A binder for this thioesterase family protein must satisfy two kinds of chemistry at once. The site offers a strand, whose backbone needs hydrogen-bond partners, beside helices that mix greasy side chains with charged ones.

The target sequence is: MLESKFYPRFKDTDALGHINNASYSTWFEEARRPIFKFFVPDLDPKKWSLIIARIEVDFLAQGHYQKETTVKTWVEKVGNSSFVLVQEAYQENVVVARGKSFLVHFDYSTNKSVKIPDEIRKNLEALIVKGN

The starting nanobody is: QVQLQESGGGLVQAGGSLRLSCAASERIFRTYNIGWFRQAPGREREFLAQISWDGYTFYYAESVKDRTTISRDNAKNTVYLEMNNLNADDTGIYFCAAAKDIGGVLPSQYDYWGQGTQVTVSS

The predicted pose of the binder on its target:
């Protein structure tokens, strides 16, 4: 399980003081960076080897400006060249948003998907939540 | 100079808790992610948890996530591992380790290691 902490800024809110829905998508994106580093440790665009094939986001409750947000990130499954991430955003133990992302290990020079290396597969498999 | 030093090991009763400390040099504490591993007799080192250098990202092994907390104290340059509801399978040598980037679950992904501290769980 990965956990990432975010502190909402005023720019993250709507006119009523609630967290803007777009802010959750931004925080989910930032929370995926530790997983991207399994593939590209320095996050160098010249070495990039991932594509996002699909993103789904559900907005489940209103979030508030003054509350810390915790994003939990885990792996649903790992395929030969692809994997599925699940993310939930919490404020004070209330889930306020849920996301799912479908990623592919990809070689841009050949324009083909590539097998996930065994070392990276072990890191991803360690994030699979059993009995979810 | 010692880069990482564990303390807080010893004998713990089953069902009890442990709180281990990893004192880090200022350079390591400020710039490296710090994690914990354990090694049971005759087994390979097992990843437990990691906290990022900035304190905002936490990585927990799924097998222990429900009873484990990693934290840091910036005033003391120290990272803590707390684990509850201990059993005999928790017996082993506990190591803290540091990685410049996220280290993952493999020991080879960590640049610096402490000496280790023994934890023994008795019934």
């Amino acid at each position: 399980m990965l956990e990432s902490k975010f502190y909402p800024r005023f720019k993250d809110t709507d006119a009523l003081g609630h967290i803007n829905n777009a802010s959750y998508s931004t925080w989910f994106e930032e929370a995926r960076r530790p997983i991207f580093k399994f593939f590209v440790p320095d996050l160098d665009p010249k070495k990039w080897s991932l594509i996002i094939a699909r993103i789904e986001v559900d907005f489940l409750a209103q979030g508030h400006y003054q509350k810390e947000t915790t994003v939990k990130t885990w792996v649903e499954k790992v395929g030969n060249s692809s994997f599925v991430l699940v993310q939930e955003a919490y404020q004070e133990n209330v889930v306020v948003a849920r996301g799912k992302s479908f990623l592919v290990h990809f070689d841009y020079s050949t324009n083909k998907s590539v097998k996930i290396p065994d070392e990276i597969r072990k890191n991803l498999e360690a994030l699979i939540v059993k009995g979810n | 100079q010692v880069q990482l030093q564990e303390s807080g090991g010893g004998l713990v009763q089953a069902g009890g808790s442990l709180r281990l400390s990893c004192a880090a040099s200022e350079r390591i504490f400020r710039t490296y992610n710090i994690g914990w591993f354990r090694q049971a007799p005759g087994r390979e080192r097992e990843f437990l948890a990691q906290i990022s250098w900035d304190g905002y990202t936490f990585y927990y092994a799924e097998s222990v996530k429900d009873r484990t907390t990693i934290s840091r104290d910036n005033a003391k340059n120290t990272v803590y591992l707390e684990m509850n509801n201990l059993n005999a399978d928790d017996t082993g040598i506990y190591f803290c380790a540091a990685a410049k980037d996220i280290g993952g679950v493999l020991p080879s992904q960590y640049d610096y290691w402490g000496q280790g501290t023994q934890v023994t769980v008795s019934s």

Residues are numbered sequentially along each chain, not by an antibody scheme. All structures and outcomes here are computed, not measured.

Initially, the nanobody's CDR2 loop and adjoining framework pair with the backbone of target Met1, Glu3 and Lys5, while CDR3 rests on the helices. Each variant is compared with the parent, the best design so far.

## Position 57

What is the net effect of changing CDR2 threonine 57 to serine? A large predicted loss in binding. Thr57 only grazes target Glu3, Ser4 and Pro34, yet the variant has no reliable docked structure. Threonine's branched side chain favors extended backbones, so it may help shape the pairing strand.

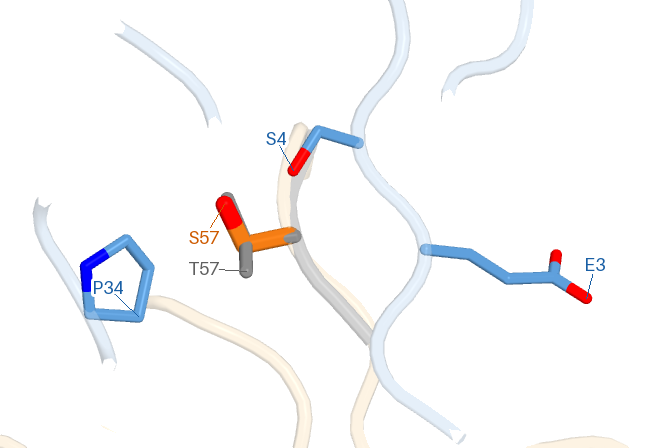
Threonine 57 to serine near target Glu3, Ser4 and Pro34, with the old side chain gray, the new orange and the target blue. Here and below, any dashes link polar atoms that lie close in one sampled model; a bond that most other predictions lack is treated as absent in the text.

## Positions 56, 57 and 104

True or false: changing tyrosine 56 to threonine, threonine 57 to isoleucine and glycine 104 to asparagine matters little. False; predicted binding deteriorates sharply. The parent's Tyr56 pairs with target Lys5 and leans on Tyr7. The variant cannot be placed confidently, and no single change can be blamed.

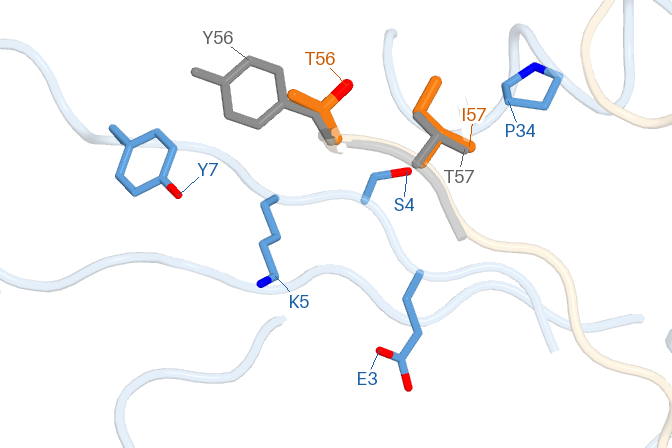
Tyrosine 56 to threonine and threonine 57 to isoleucine, overlaid on the parent's pose near target Lys5, Tyr7 and Pro34.

## Positions 56, 58 and 109

Is it beneficial to change tyrosine 56 to arginine, phenylalanine 58 to leucine and glutamine 109 to arginine? Yes, predicted binding improves, making this the parent. Both CDR2 positions lose side-chain packing but keep their backbone bonds to target Lys5 and Glu3. In CDR3, Arg109 forms a salt bridge with target Glu119, which glutamine only brushed, though its share of the gain is unknown.

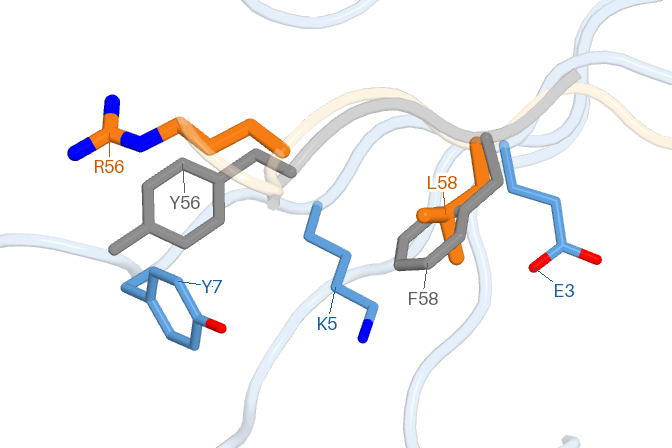
Tyrosine 56 to arginine and phenylalanine 58 to leucine beside target Glu3, Lys5 and Tyr7.

## Position 102

Does changing CDR3 isoleucine 102 to methionine make a stronger binder? Yes, stronger in the prediction, and the change is kept. Isoleucine touches target Pro34 and Phe38; methionine also reaches Lys37. A longer, flexible nonpolar chain probably covers this patch better.

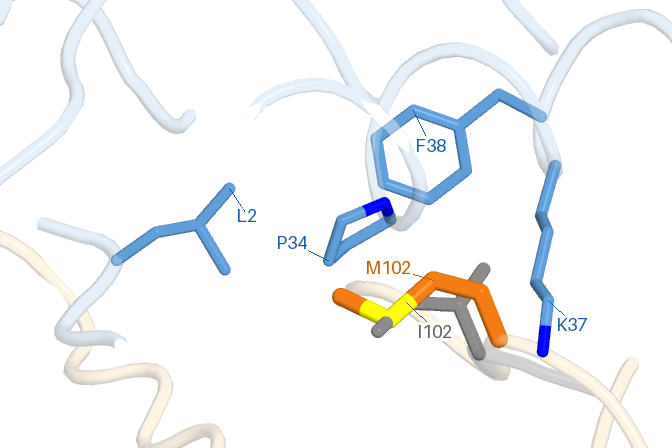
Isoleucine 102 to methionine among target Pro34, Lys37 and Phe38.

## Positions 57, 105 and 106

Is binding unchanged by threonine 57 to asparagine, valine 105 to isoleucine and leucine 106 to glutamate? No, predicted binding falls steeply. Asn57 trades packing on target Pro34 for a hydrogen bond to Ser4, and Ile105 keeps the backbone bond to target Asn123. Glu106 loses leucine's packing on target Glu119 and Lys122, perhaps repelled by the former.

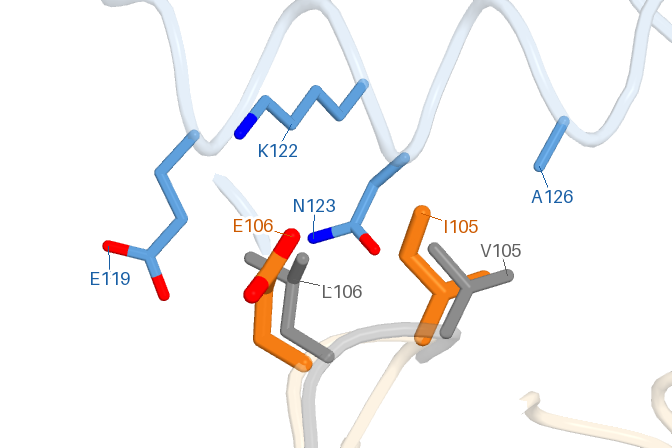
Valine 105 to isoleucine and leucine 106 to glutamate near target Glu119, Lys122, Asn123 and Ala126.

## Positions 59, 106 and 109

What is the net effect of tyrosine 59 to phenylalanine, leucine 106 to tyrosine and arginine 109 to phenylalanine? A large predicted loss, with no dependable pose. The parent's Tyr59 sits against target Leu2 and Leu127, while Arg109 by now only skims the target. The missing hydroxyl or either new CDR3 ring could be responsible.

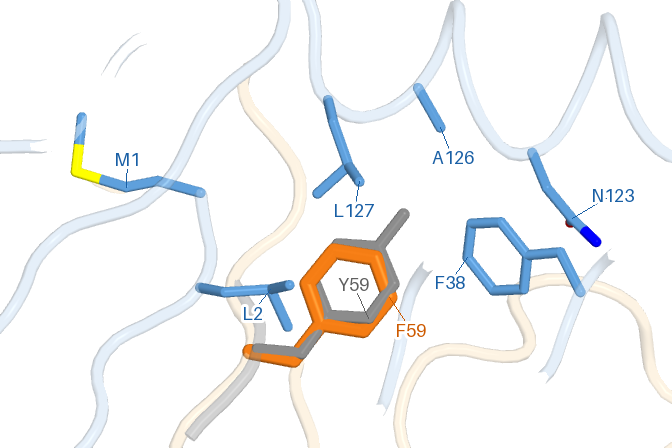
Tyrosine 59 to phenylalanine near target Leu2, Phe38 and Leu127.

## Positions 58, 105 and 108

True or false: leucine 58 to phenylalanine, valine 105 to threonine and serine 108 to leucine have little effect. False; predicted binding is much worse, and docking is uncertain. Phe58 was present at the start, so suspicion leans toward CDR3, where threonine adds a hydroxyl to a side chain that packed on target Asn123 and Ala126.

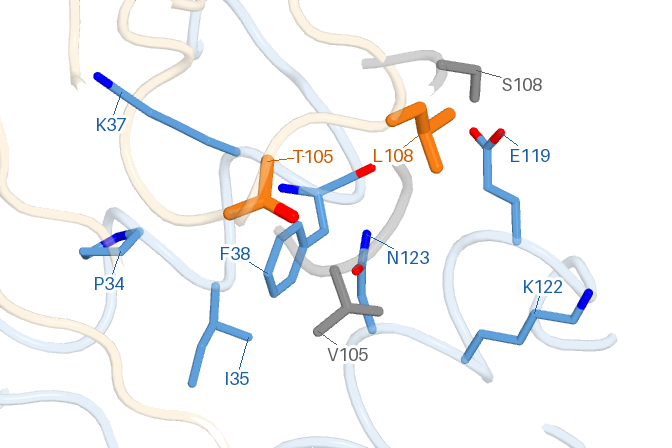
Valine 105 to threonine and serine 108 to leucine, overlaid on the parent's pose near target Glu119, Lys122 and Asn123.

## Positions 59, 104 and 106

Do tyrosine 59 to asparagine, glycine 104 to alanine and leucine 106 to valine help? No, they are predicted to be very detrimental. No trustworthy pose emerges. Shortening residues 59 and 106 plausibly sacrifices packing on target Leu2, Leu127, Glu119 and Lys122, while alanine may restrict the loop.

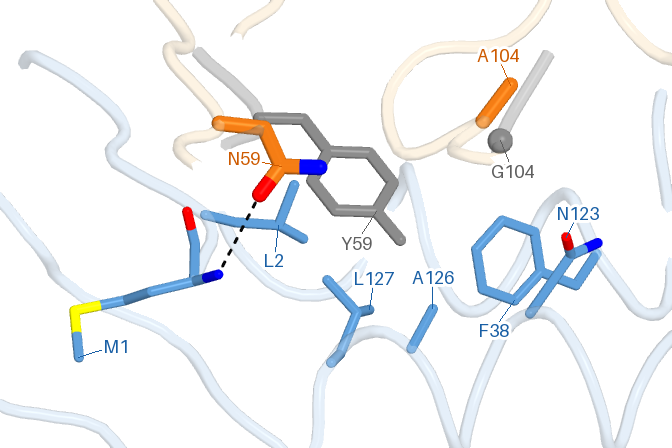
Tyrosine 59 to asparagine and glycine 104 to alanine near target Leu2, Phe38 and Asn123.

## Position 99

Does changing alanine 99 to glycine give a stronger binder? No, a far weaker one is predicted, without a settled pose. Ala99 has no steady target contact, so contacts cannot explain this. Glycine may loosen the base of CDR3.

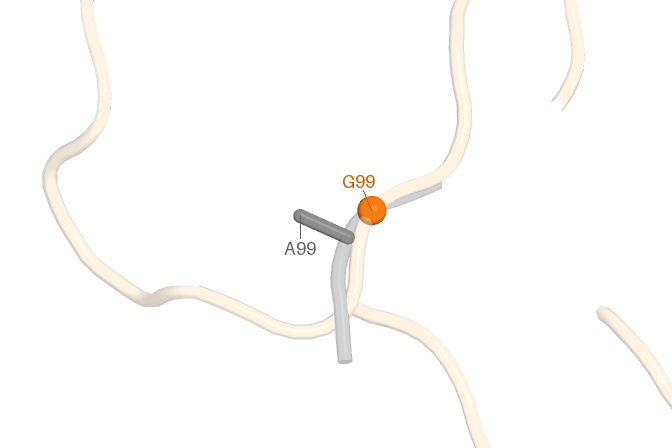
Alanine 99 to glycine, with no target residue close enough to draw.

## Positions 101, 106 and 109

Is binding unchanged by aspartate 101 to glutamate, leucine 106 to isoleucine and arginine 109 to tyrosine? No, predicted binding drops heavily, and the placement is unreliable. The first two preserve chemistry but alter shape where the parent meets target Pro41, Glu119 and Lys122. Their effects cannot be separated from the tyrosine's.

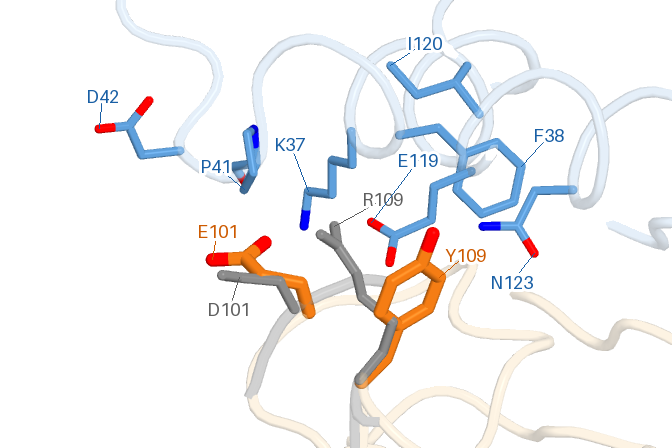
Aspartate 101 to glutamate and arginine 109 to tyrosine, overlaid on the parent's pose near target Lys37, Pro41 and Glu119.

## Position 103

What is the net effect of glycine 103 to tyrosine? A large predicted loss. The ring merely grazes target Pro41 and Asn123. Meanwhile, the binder's Asp101 loses target Pro41, and its Met102 loses target Pro34 and Lys37, suggesting that the bulk dislodges the loop.

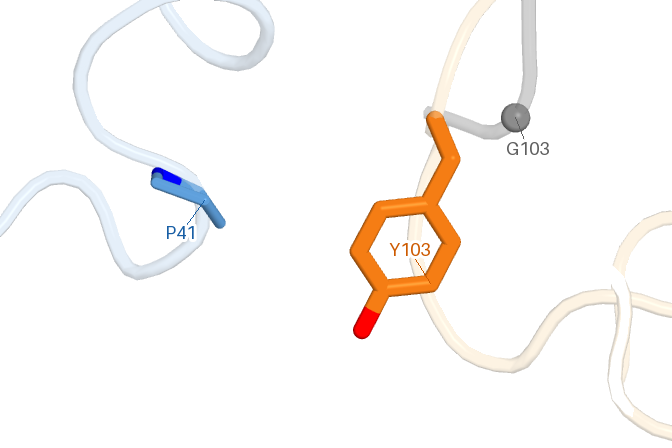
Glycine 103 to tyrosine near target Pro41.

## Position 109

True or false: arginine 109 to serine changes binding very little. False; predicted binding improves, and this becomes the parent. Neither side chain makes firm contact, but the binder's Asp101 now forms a salt bridge with target Lys37, although it and Met102 lose some packing. Removing a positive charge near that lysine may help.

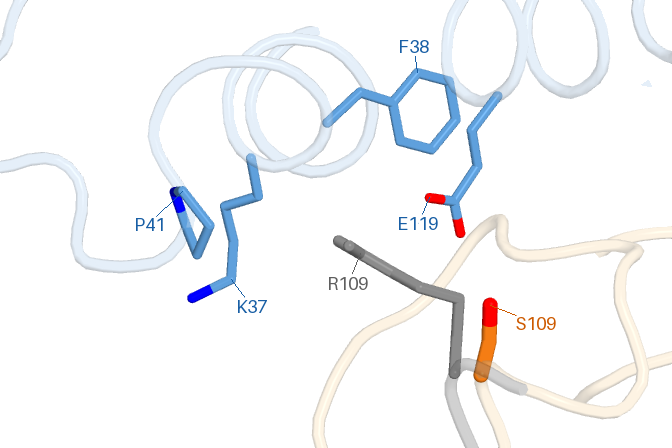
Arginine 109 to serine near target Lys37, Phe38, Pro41 and Glu119.

## Positions 58, 101 and 102

Is it beneficial to change leucine 58 to valine, aspartate 101 to asparagine and methionine 102 to isoleucine? No, predicted binding suffers greatly, with no convincing pose. The variant removes the charge facing target Lys37, reverses the earlier gain at 102 and alters a strand-pairing residue. Any could contribute.

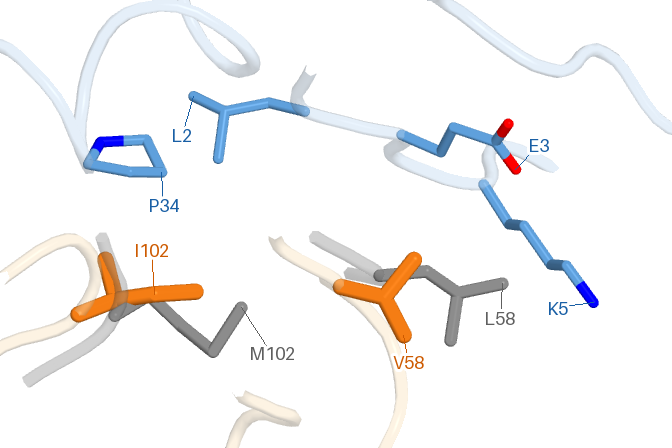
Leucine 58 to valine and methionine 102 to isoleucine near target Glu3, Lys5 and Pro34.

## Positions 103, 106 and 108

Do glycine 103 to alanine, leucine 106 to phenylalanine and serine 108 to threonine make a stronger binder? No, a much weaker one is predicted, and its position is unresolved. Each adds bulk near the target helix bearing Glu119 and Asn123, so crowding is plausible.

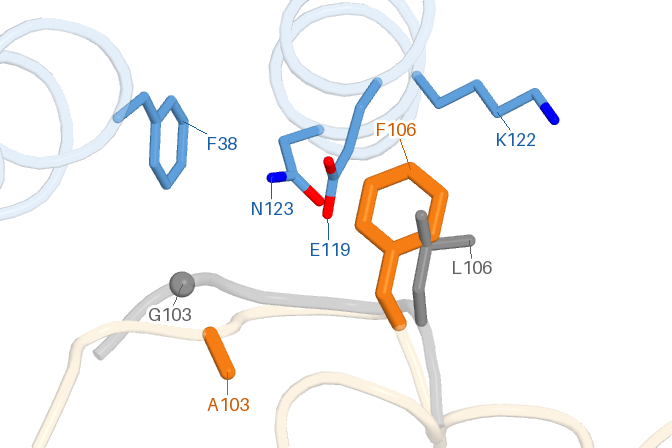
Glycine 103 to alanine and leucine 106 to phenylalanine, overlaid on the parent's pose near target Glu119, Lys122 and Asn123.

## Position 57 again

Does threonine 57 to tyrosine leave binding unchanged? No, predicted binding goes far down. Tyrosine packs on target Ser4 and Pro34 and hydrogen-bonds to the Glu30 backbone, while the binder's Arg56 gains a salt bridge to that glutamate. However, binder Tyr59 and Glu62 lose contacts with target Met1, and the Lys37 bridge disappears. The ring may shift the whole interface.

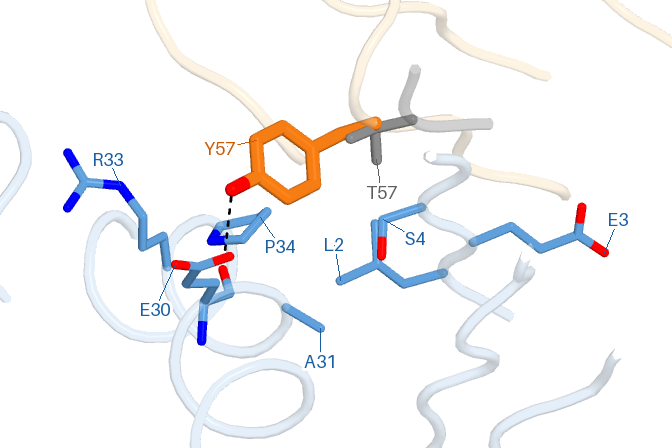
Threonine 57 to tyrosine near target Ser4, Glu30 and Pro34.

## Position 104

What is the net effect of glycine 104 to serine? A large predicted loss, with no secure pose. Gly104 only brushes target Phe38 and Asn123. Variants carrying asparagine or alanine here also fare badly, suggesting that the loop needs glycine's compactness or backbone freedom.

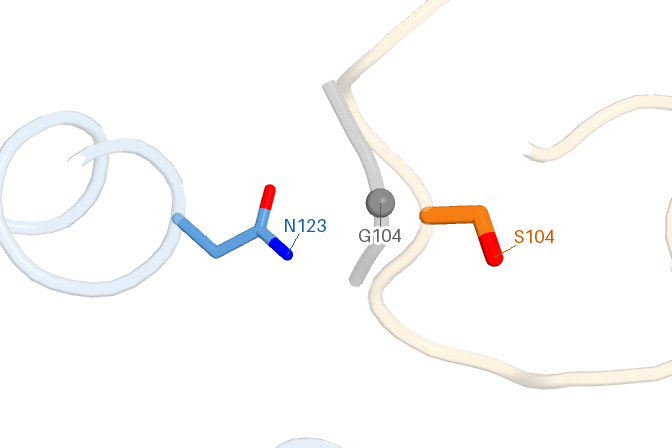
Glycine 104 to serine, overlaid on the parent's pose near target Asn123.

## Positions 34, 56 and 102

True or false: isoleucine 34 to leucine, arginine 56 to methionine and methionine 102 to tryptophan make little difference. False; predicted binding improves, and all three are kept. Met56 retains the backbone bond and adds packing on target Lys5 and Tyr7. Trp102 spans target Leu2, Pro34, Lys37 and Phe38, where this parent's methionine holds only Pro34. Leu34, in CDR1, has no steady contact. Broader nonpolar coverage probably helps, but the credit cannot be divided.

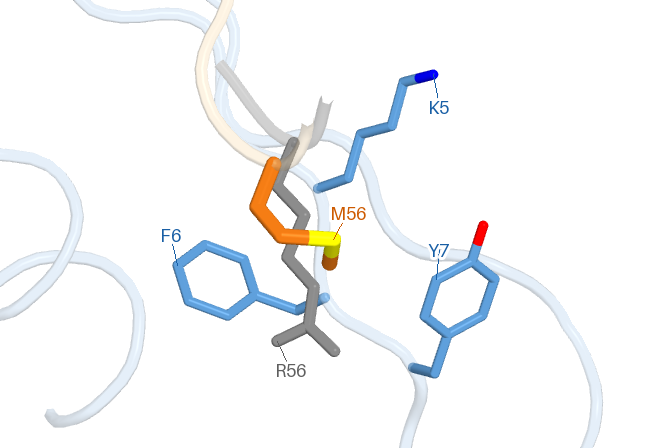
Arginine 56 to methionine beside target Lys5, Phe6 and Tyr7.

## Position 101

Does aspartate 101 to asparagine help? No, it is predicted to be inconsequential, so aspartate stays. Asparagine loses the salt bridge to target Lys37 but keeps the packing on Pro41. Here, shape seems to matter more than charge.

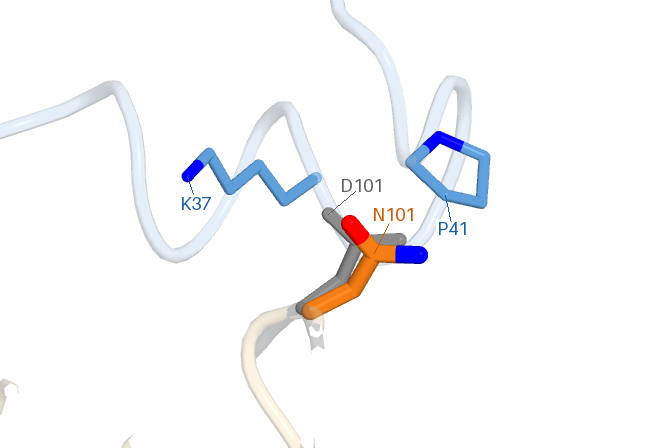
Aspartate 101 to asparagine beside target Lys37 and Pro41.

## What this target wants

The best design carries Leu34, Met56, Leu58, Trp102 and Ser109. It has a confidently modelled interface and is predicted to bind far better than the start.

Its sequence is: QVQLQESGGGLVQAGGSLRLSCAASERIFRTYNLGWFRQAPGREREFLAQISWDGMTLYYAESVKDRTTISRDNAKNTVYLEMNNLNADDTGIYFCAAAKDWGGVLPSSYDYWGQGTQVTVSS

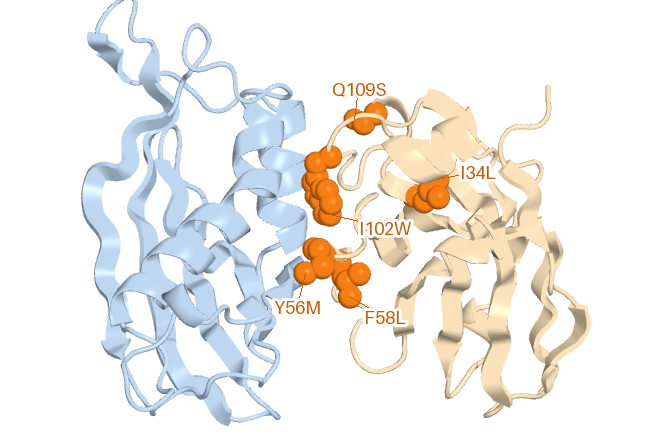
The final complex, with the target pale blue, the binder pale orange and changed side chains as orange spheres.

The predictions favor backbone pairing from binder positions 56, 58 and 60 to target Lys5, Glu3 and Met1, with methionine and leucine suiting the first two and threonine kept at 57. They also favor a large nonpolar side chain at 102, over target Pro34 and Phe38. Binder Tyr59 covers target Leu2 and Leu127, while Val105 and Leu106 rest on the helix around target Asn123. These three are worth preserving, though they were only changed alongside others.

Serine is preferred to arginine at binder position 109, and 101 accepts aspartate or asparagine. The predictions argue against replacing the binder's Ala99, Gly103 or Gly104, which make little contact but probably shape CDR3, and against adding bulk that wins local contacts while disturbing neighboring ones.